Recognition of a helical surface on HapK by a nanobody

A glutamate, carrying a negative charge right beside a pair of serines, is the most distinctive residue of this site on the REDY-like protein HapK from Alteromonadales. The rest of the site is mostly helical. It mixes polar glutamines and lysines with nonpolar isoleucines, methionines and phenylalanines, some of the nonpolar residues being supplied by strands.

The target sequence is: MTKIVVLFNLKDDVAISDYENWARTRDLPIAGGLPSVDQFDILKSQGLLMSDATPPYQYIEVLAINDMDQFGKDISSEEMQKVASEFQSFADNPMFILCDQL

The starting nanobody is: EVQLVESGGGVVQPGGSLRLSCAASGFTFDDYAMEWVRQAPGKGPEWVSSISADGKTKLYADSVKGRFTISRDNSKNTLYLQMNSLRPEDTALYYCARGFFGFVGRRLYLFDYSSQGTLVTVSS

The predicted pose of the binder on its target:
């Protein structure tokens, strides 16, 4: 089982409410609705468990991918490329990590 | 066997222009978004630009917006990158990829491509 983990902060000029509204209405339904995606979660950081320090990332995404070749085709559509462009306008240098589930 | 062959690199002065090409074979080119990725000497790979399968959506890294234009000709299985107003920091090996790189970690796909890339050097 392949997972993609995305770690990011919002760009300085982005309102949290604008990003979260977009995520609920476009990112989650469209990317989460892809045939190759079994699960798509967006997690909002609440803080560090054992510290008052600011967490390094405001948001964490986890995508469960059932077929990486089909995922490549699914994200190639005009609609998904638009969603990717919109995400890029919100996220400050997001880190994408390809993971295998143990 | 997927094959991607880059061309069009060279040495140019700052402010110059180059047009890169990527000839694709071994897969259904118009099913896939395509990307340009670059790797400067001693650095990790950096995503530059993406274009959707039908060519209607184009994405650019902030560092190249307004200077680079991605395009594709699906009838010729060819991807292009027009690079204008080149700067020394654009110096890198440029290669094309099927459109996973911006979504998936940068290191995973370096071993999946046997292409040589095309070298762009911007220097006075």
């Amino acid at each position: 089982m392949t997972k993609i983990v995305v770690l990011f902060n919002l760009k300085d000029d982005v309102a949290i409410s604008d990003y979260e509204n977009w995520a609920r209405t476009r990112d989650l339904p469209i990317a989460g609705g892809l045939p190759s995606v079994d699960q798509f979660d967006i997690l909002k950081s609440q803080g560090l468990l054992m510290s008052d320090a600011t967490p390094p990332y405001q948001y964490i995404e986890v995508l469960a991918i059932n077929d990486m070749d089909q995922f490549g085709k699914d994200i190639s559509s005009e609609e998904m490329q638009k969603v990717a462009s919109e995400f890029q306008s919100f996220a400050d240098n997001p880190m994408f990590i390809l993971c295998d589930q143990l | 066997e997927v094959q991607l062959v880059e061309s069009g690199g060279g040495v140019v002065q700052p402010g110059g222009s180059l047009r890169l090409s990527c000839a694709a074979s071994g897969f259904t080119f118009d099913d896939y978004a395509m990307e340009w990725v670059r790797q400067a000497p001693g650095k990790g790979p950096e995503w530059v630009s993406s274009i959707s399968a039908d060519g209607k959506t184009k994405l650019y890294a902030d560092s190249v917006k307004g200077r680079f234009t991605i395009s594709r000709d699906n009838s010729k299985n060819t991807l292009y990158l027009q690079m204008n107003s080149l700067r020394p920091e654009d110096t890198a090996l440029y290669y094309c990829a099927r459109g996973f790189f911006g979504f998936v970690g940068r290191r995973l796909y370096l071993f999946d491509y046997s292409s040589q890339g095309t070298l762009v050097t911007v220097s006075s």

All structures and binding effects described here are computed, and none is an experimental result. Residues are numbered sequentially along each chain, without an antibody numbering scheme. Each candidate is made from the best design so far, called the parent, and is compared with it.

In the starting model, the glutamate, target Glu78, touches binder Lys56 and lies near the like charge of binder Asp54. The nanobody's Ala33 and Ala53 hydrogen-bond through their backbones to target Ser76, and its Ser52 and Thr57 rest against target Gln81. In the third binding loop, Phe100 meets target Met68, Phe71 and Ile75, while Phe103 meets target Ile75 and Ala84.

The first candidate changes binder Ser52 to Thr, an edit that is expected to hurt. The serine lies against target Gln81, whereas with threonine the nanobody cannot be placed reliably on the target. Threonine keeps the hydroxyl but adds a methyl group close to the backbone, so the position may have little room for branching.

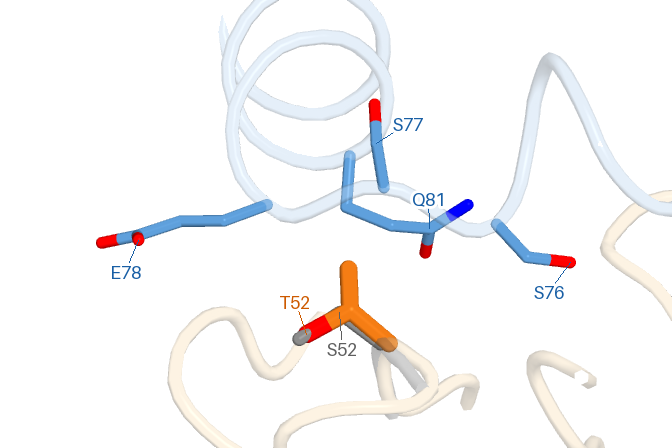
Binder Ser52 to Thr is overlaid on the parent's pose, with the old side chain gray, the new one orange, and target Ser76, Ser77, Glu78 and Gln81 blue. Each close-up shows one of several predicted models, with close polar atoms joined by dashes; a bond that most other predictions lack is treated as absent in the text.

Changing binder Gly102 to Tyr is predicted to weaken binding. The glycine has no lasting contact with the target, yet its replacement leaves the binding mode uncertain. Glycine permits backbone turns that other residues resist, and a large ring may crowd or reshape the loop that presents binder Phe100 and Phe103.

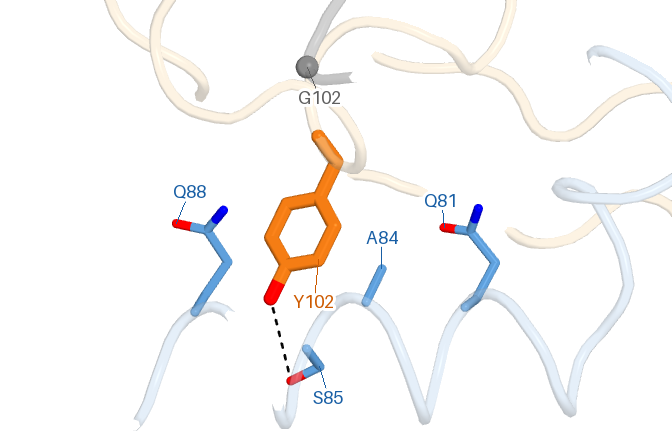
Binder Gly102 to Tyr is shown with target Gln81, Ala84, Ser85 and Gln88.

The next candidate combines binder Ser52 to Thr, Asp54 to Ile and Gly102 to Glu, and the predicted effect is negative. Isoleucine removes a like charge from the neighborhood of target Glu78, but no dependable complex emerges to show any benefit. The threonine is already unfavorable alone, and the shares of the other two edits cannot be separated.

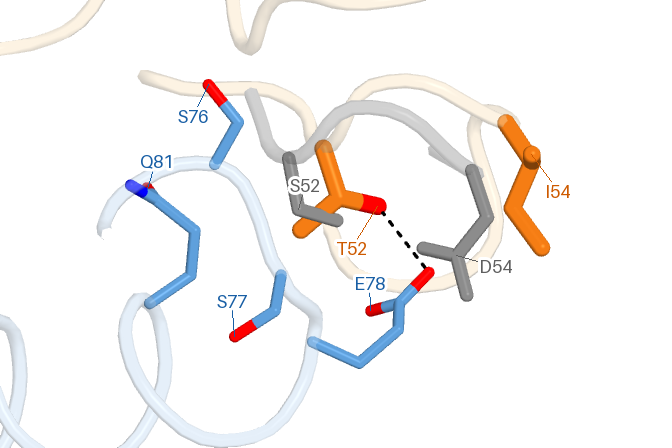
Binder Ser52 to Thr and Asp54 to Ile appear beside target Ser76, Ser77, Glu78 and Gln81.

Binder Phe100 to Tyr leaves predicted binding about the same. The phenylalanine lies against target Met68, Phe71 and Ile75, while the tyrosine meets target Gly72 instead, and binder Trp47 loses its contact with target Gln88. An aromatic ring seems acceptable in either form, but the hydroxyl gains no hydrogen bond to the target. The parent keeps its phenylalanine.

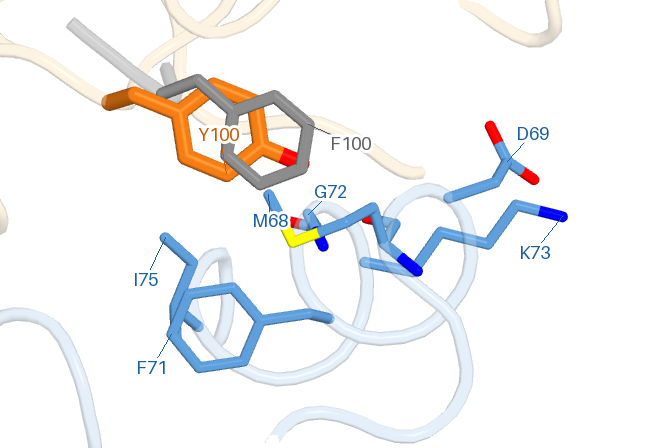
Binder Phe100 to Tyr is drawn among target Met68, Phe71, Gly72 and Ile75.

With binder Gly102 changed to Ile, the candidate is inferior by the score. There is no steady glycine contact to lose, and the new complex is too uncertain to interpret. Since a branched aliphatic residue and an aromatic one both fare poorly here, bulk in the loop is a plausible common cause.

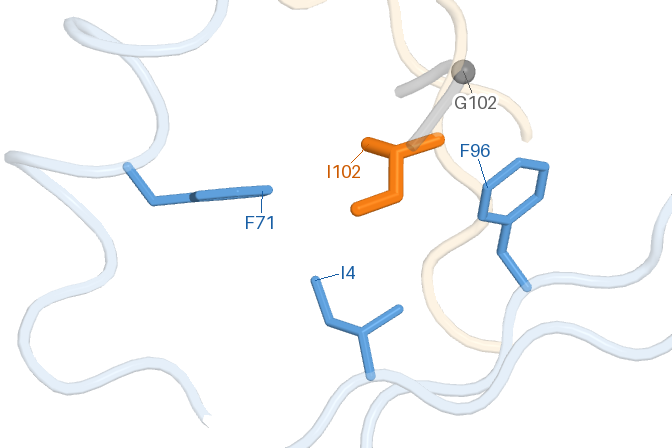
Binder Gly102 to Ile is shown with target Ile4, Phe71 and Phe96.

An edit of binder Ser50 to Leu is expected to hurt. The serine only grazes target Gln81, and the leucine candidate has no well-defined position on the target. So faint a contact does not explain the loss, though a larger nonpolar side chain might disturb its neighbors within the nanobody.

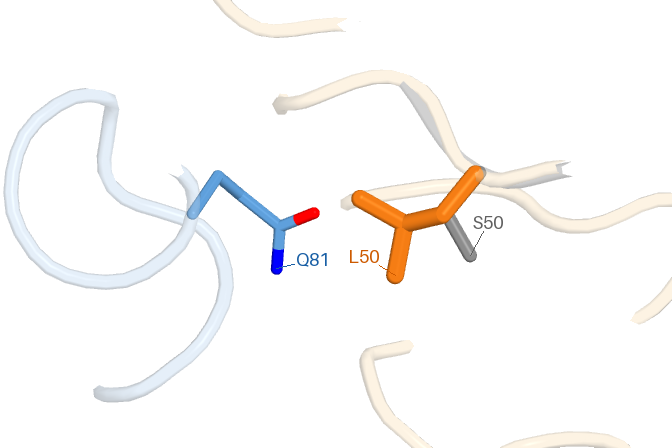
Binder Ser50 to Leu is overlaid on the parent's pose near target Gln81.

Together, binder Ser52 to Tyr, Arg98 to Lys and Phe103 to Ile are predicted to weaken binding. In the parent, the serine meets target Gln81, the arginine brushes target Asp69, and the phenylalanine covers target Ile75 and Ala84. The candidate yields no trustworthy arrangement. Crowding at position 52 and the loss of a ring at 103 are both possible causes, but neither is isolated.

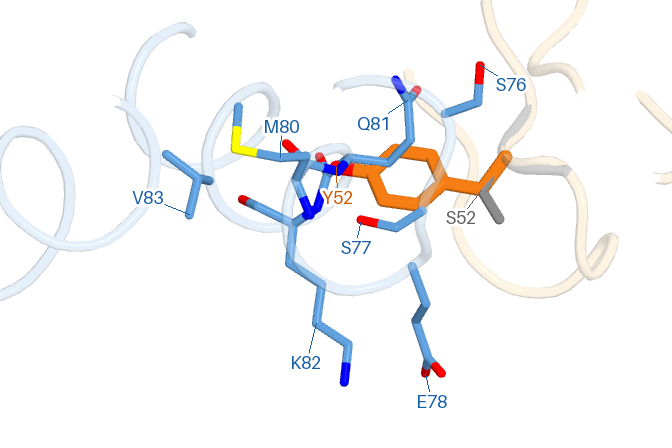
Binder Ser52 to Tyr is overlaid on the parent's pose among target Ser76, Glu78, Met80, Gln81 and Lys82.

Binder Asp54 to Glu is predicted to strengthen binding greatly. The negative charge remains near target Glu78, but the side chain, longer by one methylene, now rests against that residue. Its neighbors engage too: binder Ser52 touches and hydrogen-bonds to Glu78, and the backbone of binder Lys56 also bonds to it. The likely explanation is that the loop settles around the target glutamate well enough to outweigh the repulsion, an outcome that charge alone would not suggest. This candidate becomes the parent.

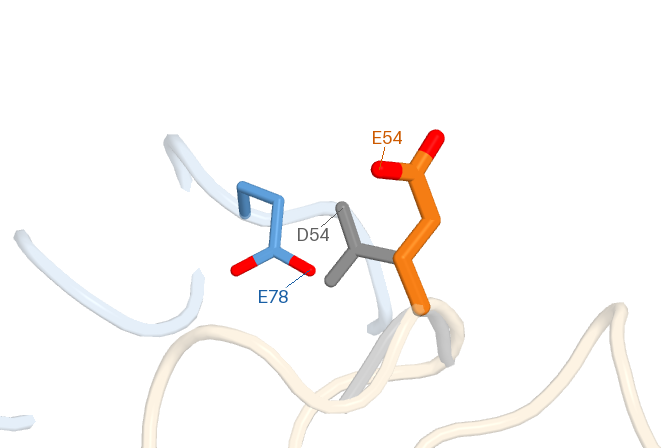
Binder Asp54 to Glu is shown beside target Glu78.

For binder Ala53 to Asp, the predicted effect is about neutral. The backbone-to-backbone hydrogen bond and the contact with target Ser76 both survive. Aspartate also reaches target Ser77 but brings another negative charge near target Glu78, and the two effects may cancel. The parent stays as it is.

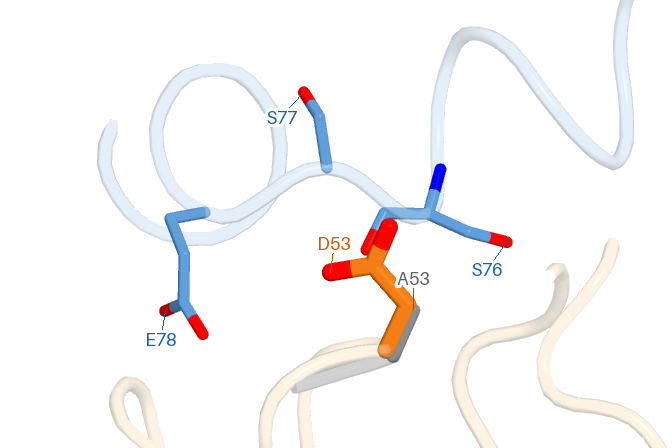
Binder Ala53 to Asp appears with target Ser76, Ser77 and Glu78.

Changing binder Gly102 to Ala is expected to make little difference. The alanine comes just within reach of target Gln88, while binder Thr57 loses a contact with target Lys82. A methyl group appears tolerable where larger groups were not, although those were tried on the earlier parent. Glycine is retained.

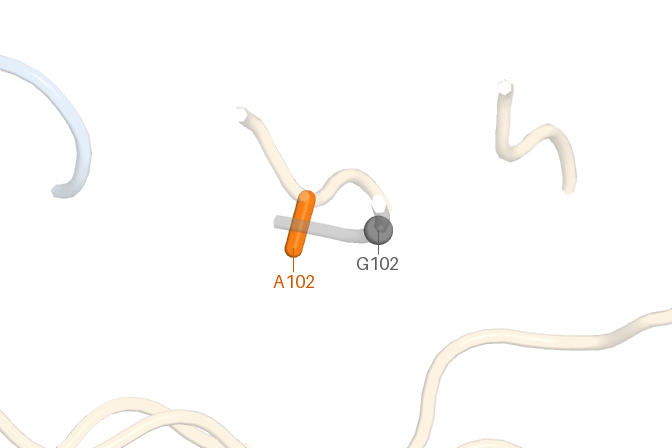
Binder Gly102 to Ala is shown with no target residue near enough to be drawn.

A candidate carrying binder Ser50 to Phe, Glu54 to Asn and Gly55 to Ala is far inferior by the score. In the parent, Glu54 rests against target Glu78, Gly55 skims the same residue, and Ser50 lightly meets target Gln81. After the edits, the placement of the nanobody is unresolved. Added bulk at position 50 recalls the unfavorable leucine, and the other edits may distort the loop around Glu78, but the loss cannot be apportioned.

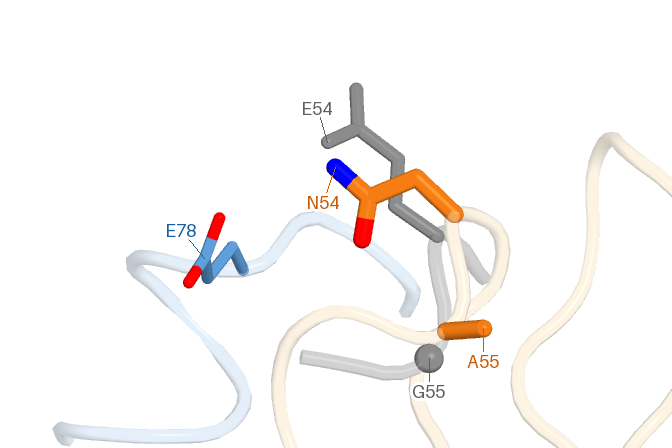
Binder Glu54 to Asn and Gly55 to Ala are drawn next to target Glu78.

Binder Ser52 to Asn is expected to hurt badly. In this parent the serine hydrogen-bonds to target Glu78 and fits against both Glu78 and Gln81, whereas asparagine gives no reliable complex. An amide can also donate hydrogen bonds, but it is larger and holds its donor farther out. Taken with the threonine result, this suggests a need for serine's small size as well as its polarity.

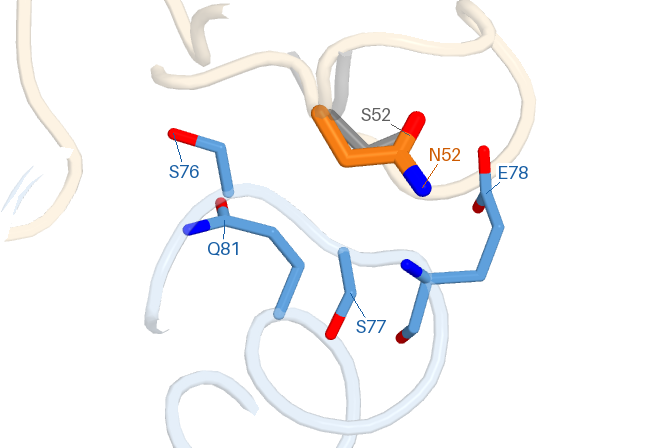
Binder Ser52 to Asn is overlaid on the parent's pose with target Ser76, Ser77, Glu78 and Gln81.

When binder Glu54 to Arg, Gly99 to Leu and Phe100 to Leu are combined, the predicted effect is strongly negative. The parent's Glu54 lies against target Glu78, its Gly99 grazes target Ile75, and its Phe100 contacts target Ile4, Met68, Phe71 and Ile75. Arginine could in principle pair with Glu78, but the model is too uncertain to show a salt bridge. Because the polar and nonpolar parts of the interface change at once, this is no clean test of charge reversal.

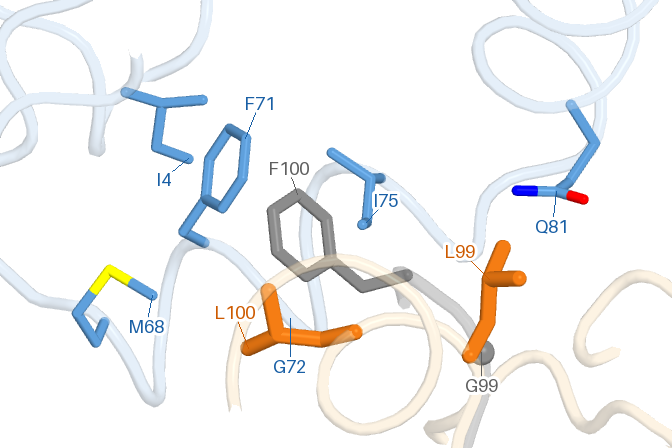
Binder Phe100 to Leu and Gly99 to Leu are shown with target Ile4, Met68, Phe71 and Ile75.

The combination of binder Ala53 to Asp, Phe101 to Leu and Val104 to Thr is far superior by the score. Phe101 has no steady target contact in the parent, but the leucine sits against target Ile75 and Ala84. Thr104 gives up the valine's contact with target Phe96, a residue that binder Phe100 now reaches. Binder Phe103 gains target Pro94, and the backbone of binder Gly102 forms a hydrogen bond to target Gln88. Asp53 keeps the backbone bond to target Ser76 while lying near the like charge of Glu78.

Since the aspartate alone makes little difference on the same parent, the gain probably comes from the third loop fitting more closely against the nonpolar patch. Neither Leu101 nor Thr104 is tested alone, so neither can take the credit. All three edits pass into the new parent.

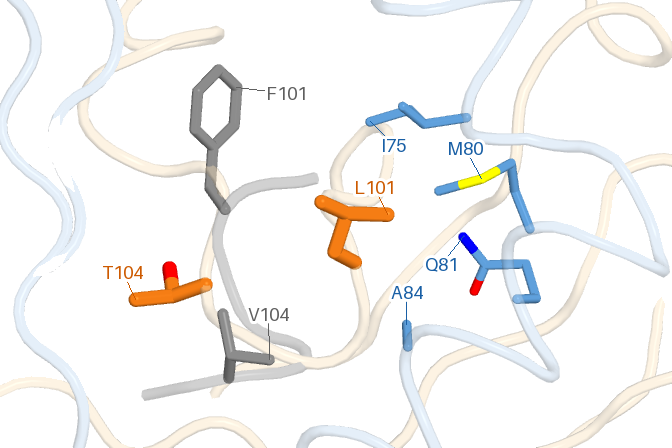
Binder Phe101 to Leu and Val104 to Thr are shown with the two designs superimposed, near target Ile75, Met80, Gln81 and Ala84.

Binder Arg107 to Glu is predicted to weaken binding. The arginine makes only glancing contact with target Leu98, and the glutamate has no steady partner. The clearer losses lie elsewhere: the backbones of binder Glu54 and Gly55 no longer bond to target Glu78, and binder Leu108 leaves target Met68. Reversing a peripheral charge may shift how the whole nanobody sits, though the local contacts do not show how. Arginine stays.

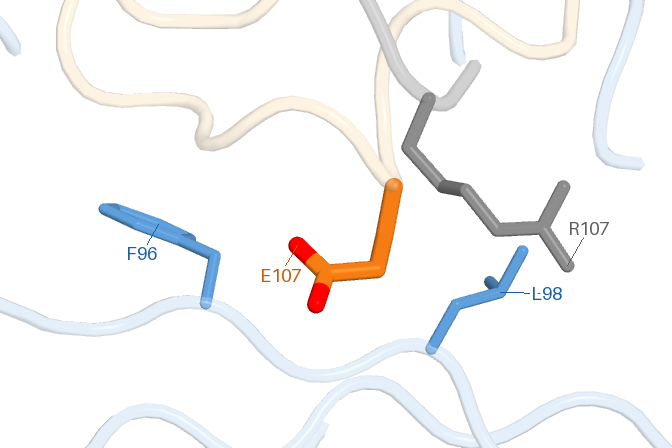
Binder Arg107 to Glu appears with target Phe96 and Leu98.

Binder Leu101 to Phe, Phe103 to Tyr and Arg106 to Pro, made together, are expected to hurt. Phe101 keeps the leucine's contacts and adds target Phe71, Met80 and Phe96. Tyr103 meets the same target residues as before, Phe87, Gln88, Pro94 and Phe96, and position 106 has no steady contact in either form. However, the backbone bond from binder Gly102 to target Gln88 disappears. The larger rings or the rigid proline may alter the loop's shape, and wider nonpolar contact does not appear to compensate. The parent is kept.

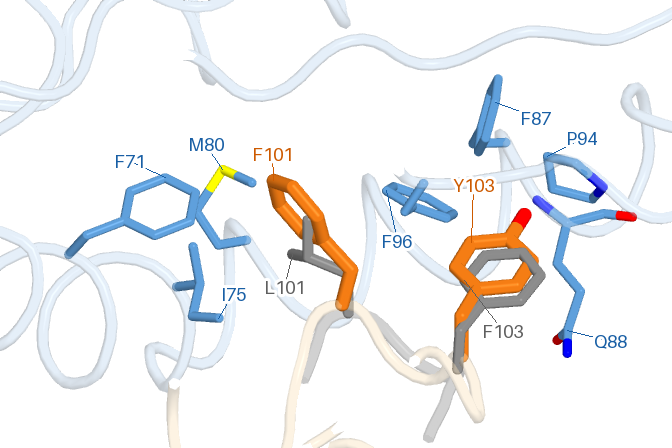
Binder Phe103 to Tyr and Leu101 to Phe are drawn among target Phe71, Ile75, Met80, Phe87, Gln88, Pro94 and Phe96.

The best design overall carries binder Ala53 to Asp, Asp54 to Glu, Phe101 to Leu and Val104 to Thr. It is far superior to the starting nanobody by the score, and its interface is predicted with confidence.

Its sequence is: EVQLVESGGGVVQPGGSLRLSCAASGFTFDDYAMEWVRQAPGKGPEWVSSISDEGKTKLYADSVKGRFTISRDNSKNTLYLQMNSLRPEDTALYYCARGFLGFTGRRLYLFDYSSQGTLVTVSS

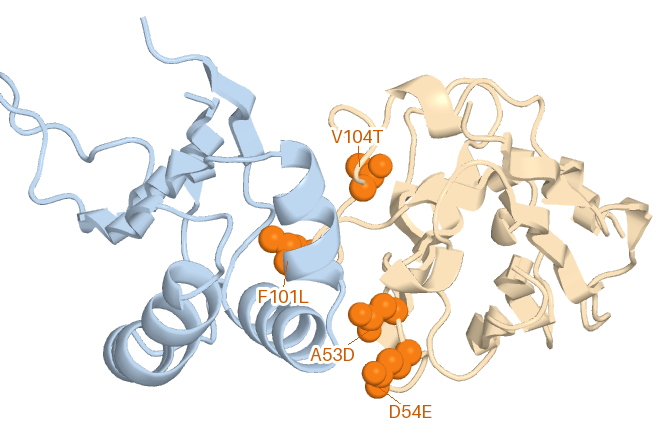
The whole final complex is shown with the target pale blue, the binder pale orange, and the side chains that differ from the start as orange spheres.

On the polar side of this site, the predictions favor a binder loop that surrounds target Glu78 with hydrogen bonds, supplied by Ser52, Thr57 and the backbone from positions 54 to 57. Backbone bonds from binder positions 33 and 53 hold target Ser76 alongside. Serine is preferred at 52, and glutamate is preferred to aspartate at 54, where its like charge is tolerated. Position 53 accepts either alanine or aspartate.

On the nonpolar side, they favor an aromatic ring at binder position 100, where phenylalanine meets target Ile4, Phe71, Ile75 and Phe96, and they retain binder Phe103 against target Phe87, Pro94 and Phe96. Binder Leu101, over target Ile75 and Ala84, is favored in company with Thr104. Position 102 is best kept small, with glycine offering its backbone to target Gln88. The predictions argue against enlarging binder Ser50 or Ser52, placing bulk at 102, or making Arg107 acidic, and they suggest caution with any added contact that comes at the cost of a backbone hydrogen bond.